# Single substitutions in a nanobody designed against YoeB

The target was the putative mRNA interferase YoeB from Bacteroidota.

Target sequence: MGKYSVELVGTSKEDLQKIHKSGNKAIIKKIEALFLELSEHPQTGTGKPERLKNLPDMWSRRLDKKNRLLYTISEDLVVVYVVSLQGHYDDK

Starting nanobody, numbered sequentially along the chain: QVQLVESGGGLVQAGGSLRLSCVVSGSISNRYTMGWYRQAPGKQRELVAAIYSLGITFYVDSVKGRFTISKDNAKKTVYLQMNSLKPEDTADYFCNLDDSSDPNSDVWGQGTQVTVSS

Predicted structure:
């Protein structure tokens, strides 16, 4: 549908298992919507798209107050790599 | 109204295979997630596999490599191919639909029983 392929890498598959196991339907629906946005316009949309300060080329989208989706964009391969859907990321 | 009807369950010997079908009736968007869940007697319902609208799939560890979720958009049907079945897979299997365009969407089927004999 969109021009970018969306691929799950890093810990993202394990993170999805935990999210579905928890039964949080609101986050599940948000993830579905974000996957579609990432395939079409990975730098804009819902969830306040932001670049991370300490990881160049890493982007985030908010899933809710505690959970974020982290991803990278390869313009050369026309792919968005979803790296993590784990909880809140504080500077450590 | 959206309804889900599962079929394909039955009795099978360990090591065998079954293919479950979940047919969606009614009006839905193209922005939905489908999943298969199962519930054994005395246990809580647990996720087995899910498929997103873009075709992204994932599986719980206990079925990975043995079960395959797929969909046919033209037939509005989601399948669960279950291979190398074990007695531990014995359960009622339910399909679930979450339409991301409807925050109140959470549709379940009535279930289909799978019994795996040793």
């Amino acid at each position: 549908m969109g021009k970018y392929s969306v691929e799950l890498v890093g810990t993202s598959k394990e993170d999805l298992q935990k999210i579905h196991k928890s039964g949080n339907k609101a986050i599940i629906k948000k993830i579905e919507a974000l996957f579609l946005e990432l395939s079409e316009h990975p730098q804009t949309g819902t969830g306040k798209p932001e670049r991370l300060k300490n990881l160049p080329d890493m982007w985030s989208r908010r899933l809710d107050k505690k959970n974020r989706l982290l991803y990278t964009i390869s313009e050369d391969l026309v792919v968005v790599y979803v790296v993590s859907l784990q909880g809140h990321y504080d500077d450590k | 109204q959206v309804q889900l009807v599962e079929s394909g369950g039955g009795l099978v010997q360990a090591g065998g295979s079954l293919r479950l079908s979940c047919v969606v009736s009614g009006s839905i968007s193209n922005r939905y997630t489908m999943g298969w869940y199962r519930q054994a007697p005395g246990k809580q319902r647990e996720l087995v596999a899910a498929i997103y609208s873009l075709g992204i799939t994932f599986y719980v560890d206990s079925v990975k490599g043995r079960f395959t979720i797929s969909k046919d958009n033209a037939k509005k049907t989601v399948y669960l191919q279950m291979n190398s079945l074990k007695p531990e897979d014995t359960a009622d299997y339910f399909c679930n639909l979450d339409d991301s365009s409807d925050p109140n969407s959470d549709v379940w089927g009535q279930g289909t029983q799978v019994t795996v004999s040793s």

All structures and outcomes described here were computed predictions, and none was checked by experiment.

## Round 1: N96D

The CDR3 substitution N96D left predicted affinity essentially unchanged. A hydrogen bond to target K25 became a salt bridge, while binder Y52 lost its packing against target L16. These changes may have offset each other, and the starting sequence remained the working design.

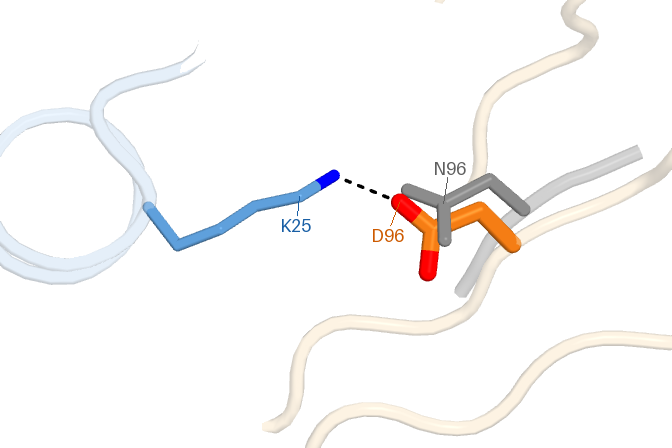
N96D beside target K25, with the old side chain in gray, the new one in orange and the target in blue. Each close-up shows one of several predicted models, with close polar atoms joined by dashes; the text counts only contacts that most of the models share.

## Round 2: Y52R

Y52R, in CDR2, gave a far poorer predicted binder. The tyrosine had rested against target L16, I31, E32 and F35 and hydrogen-bonded to H20, whereas the arginine variant could not be placed reliably. A flexible, charged side chain was probably ill suited to this largely hydrophobic surface.

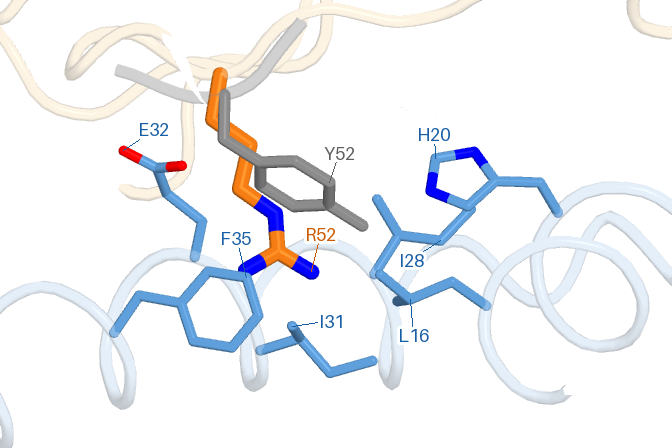
Y52R laid onto the earlier design's pose, with target L16, H20, I28, I31, E32 and F35.

## Round 3: Y32P

With Y32P in CDR1, the modelled interaction got weaker. The tyrosine had only grazed target E32, so its contacts explained little, and the variant's position was uncertain. Proline, which restricts the backbone, may have distorted the loop.

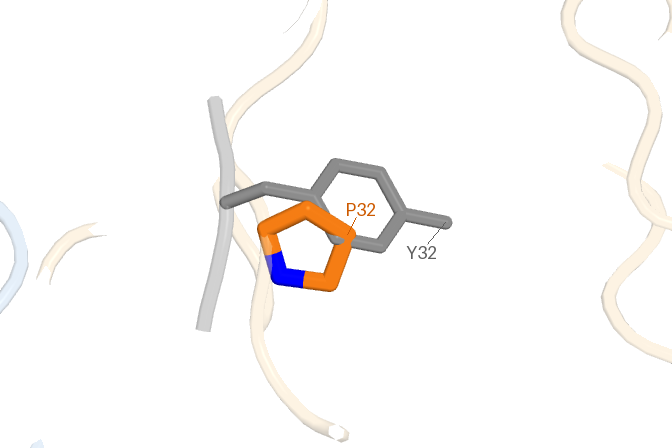
Y32P, with no target residue near enough to be drawn.

## Round 4: F58H

Predicted affinity was lower after the CDR2 substitution F58H. Histidine lay against target L16, Q17 and H20 just as phenylalanine had, so the contacts did not explain the decline. Its more polar ring may have been a poorer partner for the leucine.

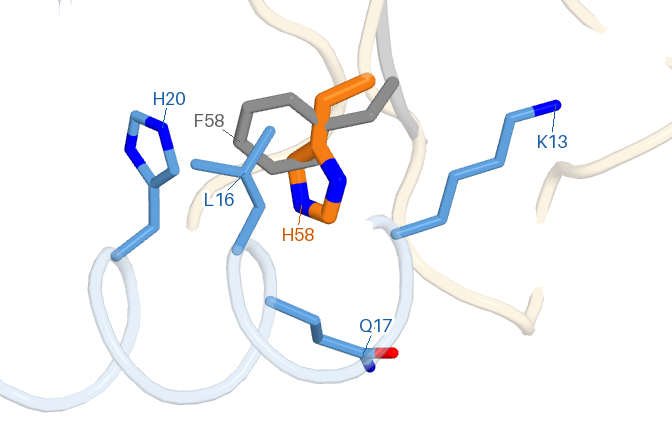
F58H among target K13, L16, Q17 and H20.

## Round 5: D99N

D99N, in CDR3, made the nanobody a poorer predicted binder. The aspartate had made only marginal contact with target K29, and the variant had no dependable placement. Removing a negative charge near that lysine might have reduced longer-range attraction.

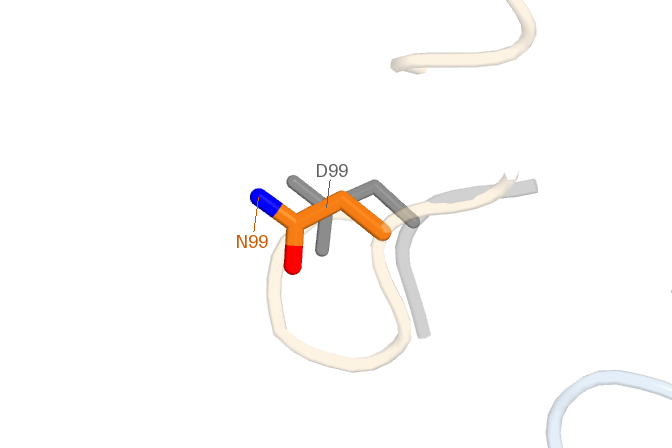
D99N, with no target residue within drawing distance.

## Round 6: N96I

The modelled interaction became much weaker with N96I. Isoleucine could not supply the asparagine's hydrogen bond to target K25, and no reliable complex emerged. Since aspartate had been tolerated, the position appeared to prefer a polar group to a branched hydrocarbon.

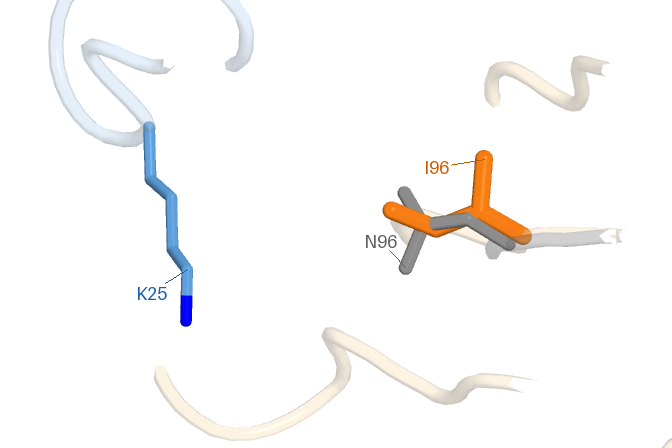
N96I next to target K25.

## Round 7: F58W

F58W lowered predicted affinity. Phenylalanine had fitted against target L16, Q17 and H20, but the tryptophan variant's contacts could not be established. The larger double ring was possibly too bulky for this face of the helix.

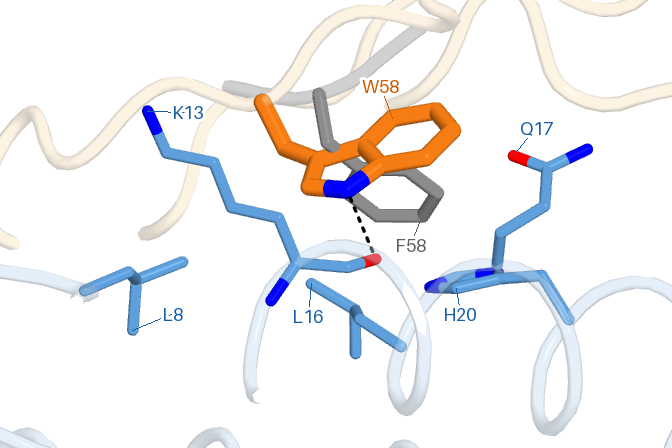
F58W with target L8, K13, L16, Q17 and H20.

## Round 8: S53L

The CDR2 substitution S53L produced a much poorer predicted binder. Serine had hydrogen-bonded to target E32 through both backbone and side chain, whereas the variant's orientation was unresolved. Leucine removed the hydroxyl and added nonpolar bulk beside a carboxylate, either of which could have been costly.

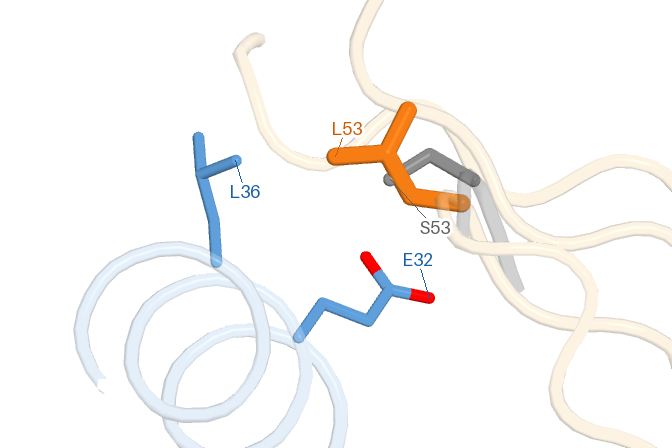
S53L near target E32 and L36.

## Round 9: D98Y

Predicted affinity fell sharply with D98Y in CDR3. The aspartate had lain against target K25 and K29, forming a salt bridge with the former, and the variant yielded no trustworthy arrangement. A large, rigid ring may have been hard to accommodate between the lysines.

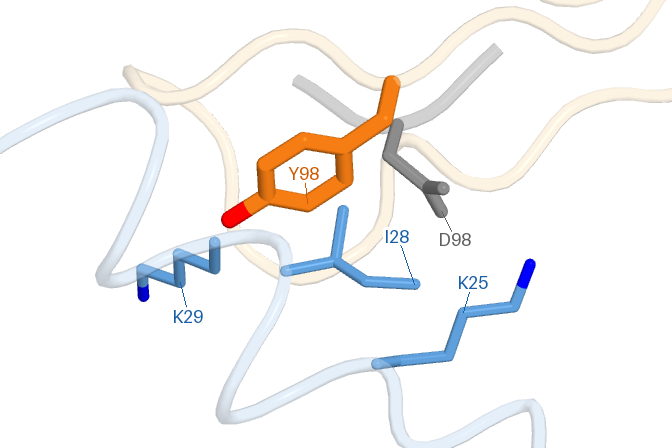
D98Y facing target K25, I28 and K29.

## Round 10: N96R

N96R weakened the modelled interaction. Where asparagine had hydrogen-bonded to target K25, arginine scarcely reached it, and binder D98 also lost its salt bridge to that lysine. A long, positive side chain probably disturbed the polar contacts around the like-charged lysine.

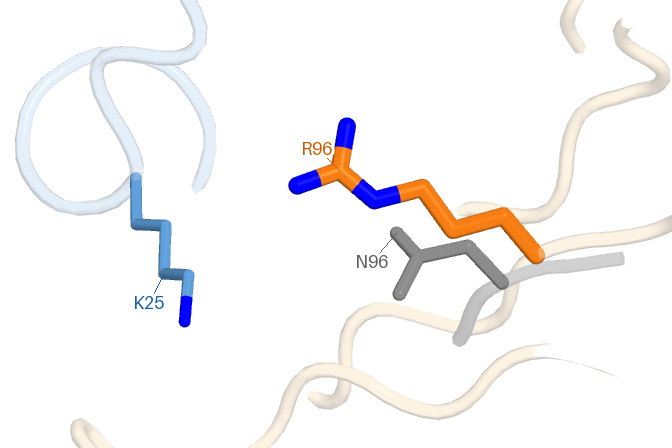
N96R alongside target K25.

## Round 11: S100N

The CDR3 variant S100N was a poorer predicted binder. Serine had sat against target K29 and E32, but asparagine kept only E32, and binder Y52 lost its packing on target L16. The larger side chain may have shifted the fit.

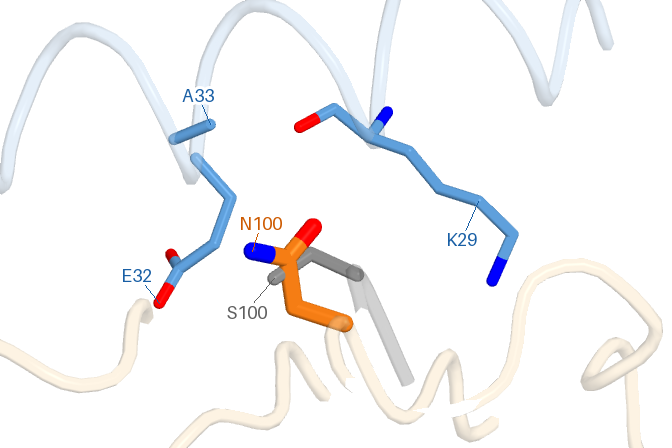
S100N with target K29, E32 and A33.

## Round 12: F58Y

F58Y resulted in lower predicted affinity. The phenylalanine's packing against target L16, Q17 and H20 gave way to an uncertain complex. Tyrosine adds only a hydroxyl, which, together with the histidine and tryptophan results, suggested little tolerance for extra polarity or size.

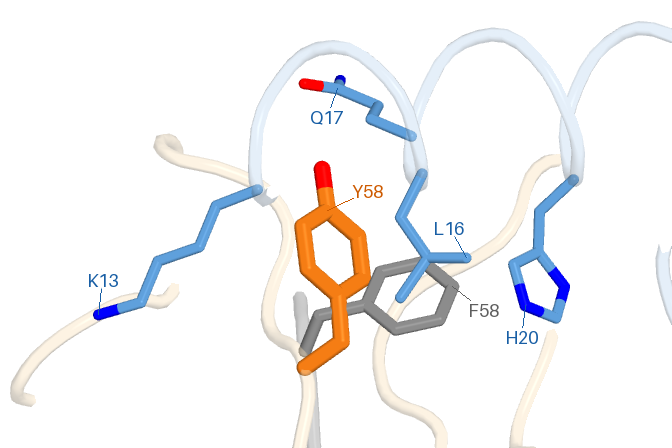
F58Y beside target K13, L16, Q17 and H20.

## Round 13: D106V

After D106V in CDR3, the modelled interaction was weaker. The aspartate had packed against target K25 and formed a salt bridge with it, while the valine variant could not be positioned with confidence. Loss of the charge pair was the likely cause. The working design was still the starting sequence.

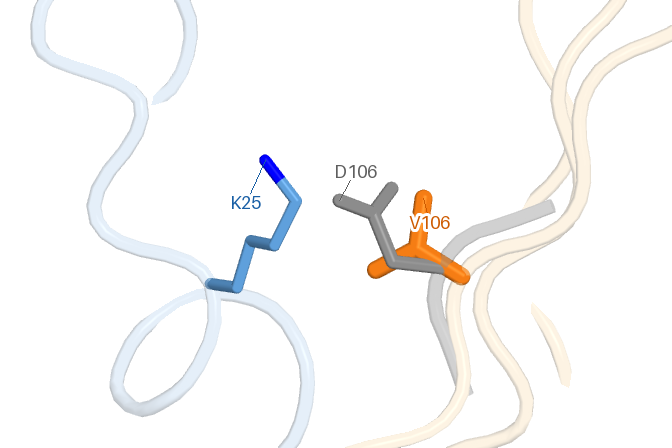
D106V near target K25.

## Round 14: F58L

F58L gave a better predicted binder and became the working design. Leucine kept the contacts with target L16 and Q17 and exchanged H20 for K13. Elsewhere, binder Y37 gained a hydrogen bond to target H20, and binder Y52 lost its packing against target I31. A smaller, fully nonpolar side chain seemed to suit this helix better than any of the rings tried.

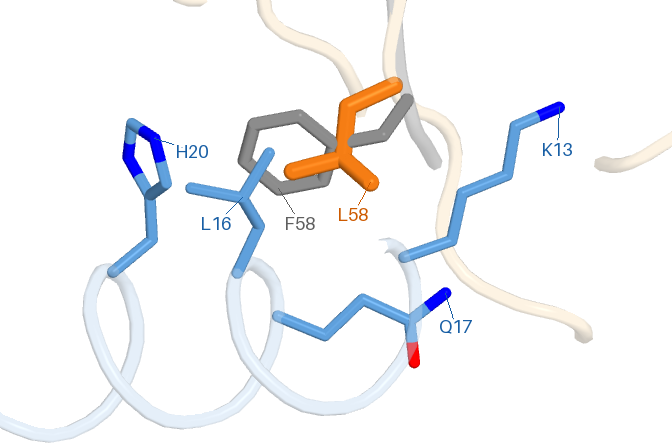
F58L among target K13, L16, Q17 and H20.

## Round 15: R31S

Adding R31S in CDR1 made predicted affinity far higher, and the substitution joined F58L in the working design. Arginine had leaned on target L36, whereas serine hydrogen-bonded to target E32, as the backbone of binder Y32 now did too. Binder Y52 and D98 gained packing against target H20 and K29, respectively.

In exchange, the hydrogen bonds from binder T33 to target E32 and from binder Y37 to target H20 disappeared, as did the packing of binder L58 on target K13. The small serine plausibly let CDR1 settle around the glutamate, outweighing these losses.

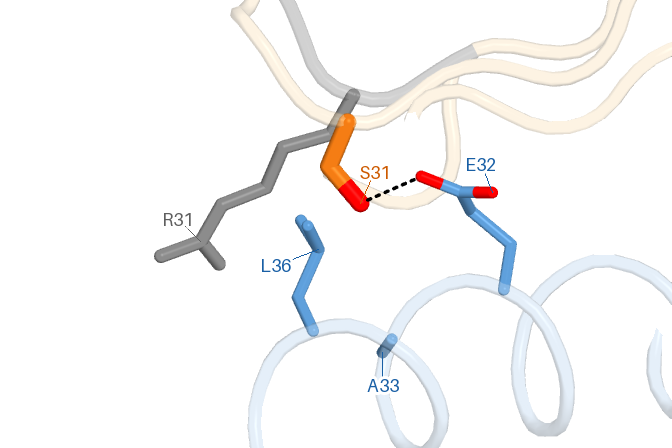
R31S with target E32, A33 and L36.

## Round 16: S53R

S53R left the modelled interaction far weaker than that of the working design and was not retained. Arginine kept the backbone hydrogen bond to target E32 and reached L36, but the side-chain bond to E32 was gone. Binder S31 also lost its bond to that glutamate, and binder T33 and Y52 lost packing against target I28 and H20, respectively.

New hydrogen bonds from binder T33 to target E32 and from binder S105 to target K29 did not compensate. As with leucine, the result pointed to a need for a small hydroxyl-bearing residue.

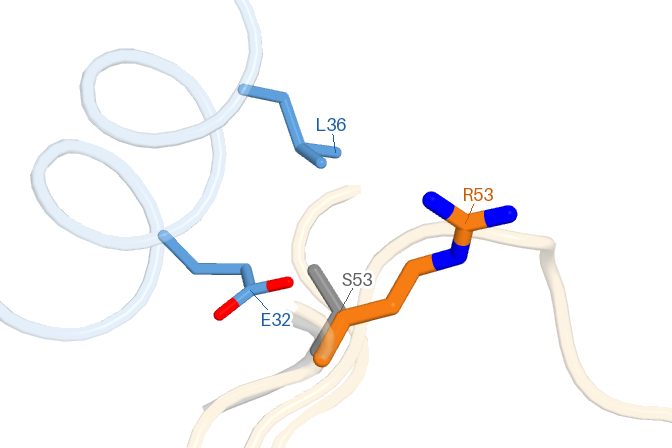
S53R beside target E32 and L36.

## Round 17: D98L

The modelled interaction got stronger with D98L, which was carried into the working design. Leucine gave up the salt bridge to target K25 but still lay against K25 and K29, and it added I28. Binder T33 lost its packing on target I28, and binder N96 its hydrogen bond to target K25. Hydrophobic contact with the isoleucine and the aliphatic stems of the lysines apparently outweighed the charge pair, with leucine fitting where the bulkier tyrosine perhaps could not.

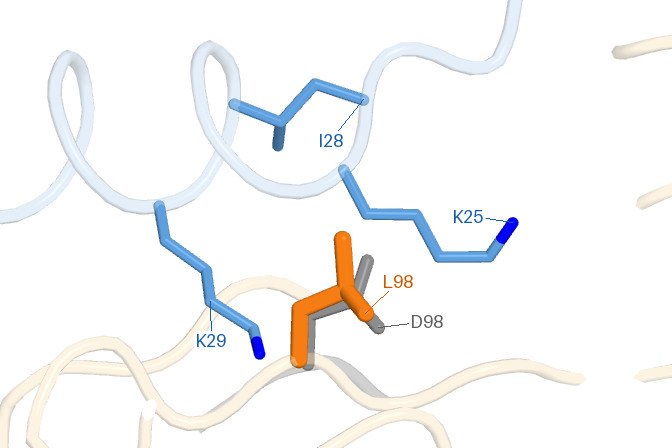
D98L facing target K25, I28 and K29.

## The final design and what the target favors

The best design overall was R31S/F58L/D98L, a far better predicted binder than the starting nanobody, with a confidently modelled interface.

Final sequence: QVQLVESGGGLVQAGGSLRLSCVVSGSISNSYTMGWYRQAPGKQRELVAAIYSLGITLYVDSVKGRFTISKDNAKKTVYLQMNSLKPEDTADYFCNLLDSSDPNSDVWGQGTQVTVSS

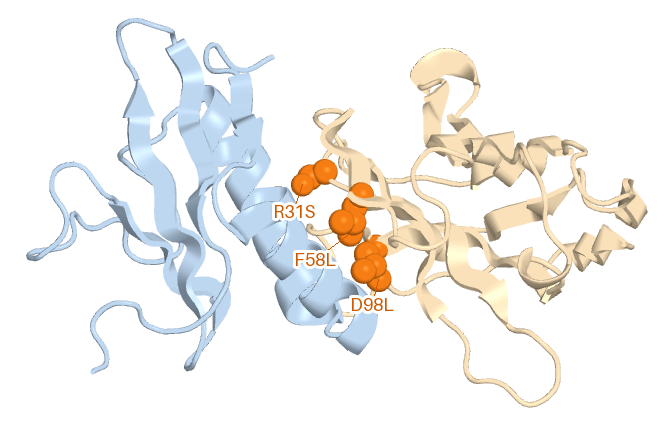
The whole final complex, with the target in pale blue, the binder in pale orange and the side chains of R31S/F58L/D98L as orange spheres.

The predictions favored small hydrogen-bonding residues around target E32. Serines at binder positions 31 and 53 filled that role, supported by the backbone of Y32, and serine was also preferred to asparagine at 100.

CDR2 carried most of the hydrophobic interface. The aromatic ring of binder Y52 covered target L16, H20, I31, E32 and F35, while binder L54 and I56, neither of which was varied, lay against target V6 and F35. At binder position 58, facing target L16, Q17 and H20, a compact aliphatic side chain fared best.

Around target K25 and K29, the predictions favored mixed chemistry in CDR3: leucine at 98, asparagine or aspartate at 96, and aspartate at 99 and 106. A neighboring lysine therefore did not always call for an acid.

The substitutions to avoid, on this computed evidence, were bulky residues at binder position 53, arginine at 31, 52 or 96, proline at 32, rings at 58, tyrosine at 98, and branched hydrophobic residues at 96 or 106.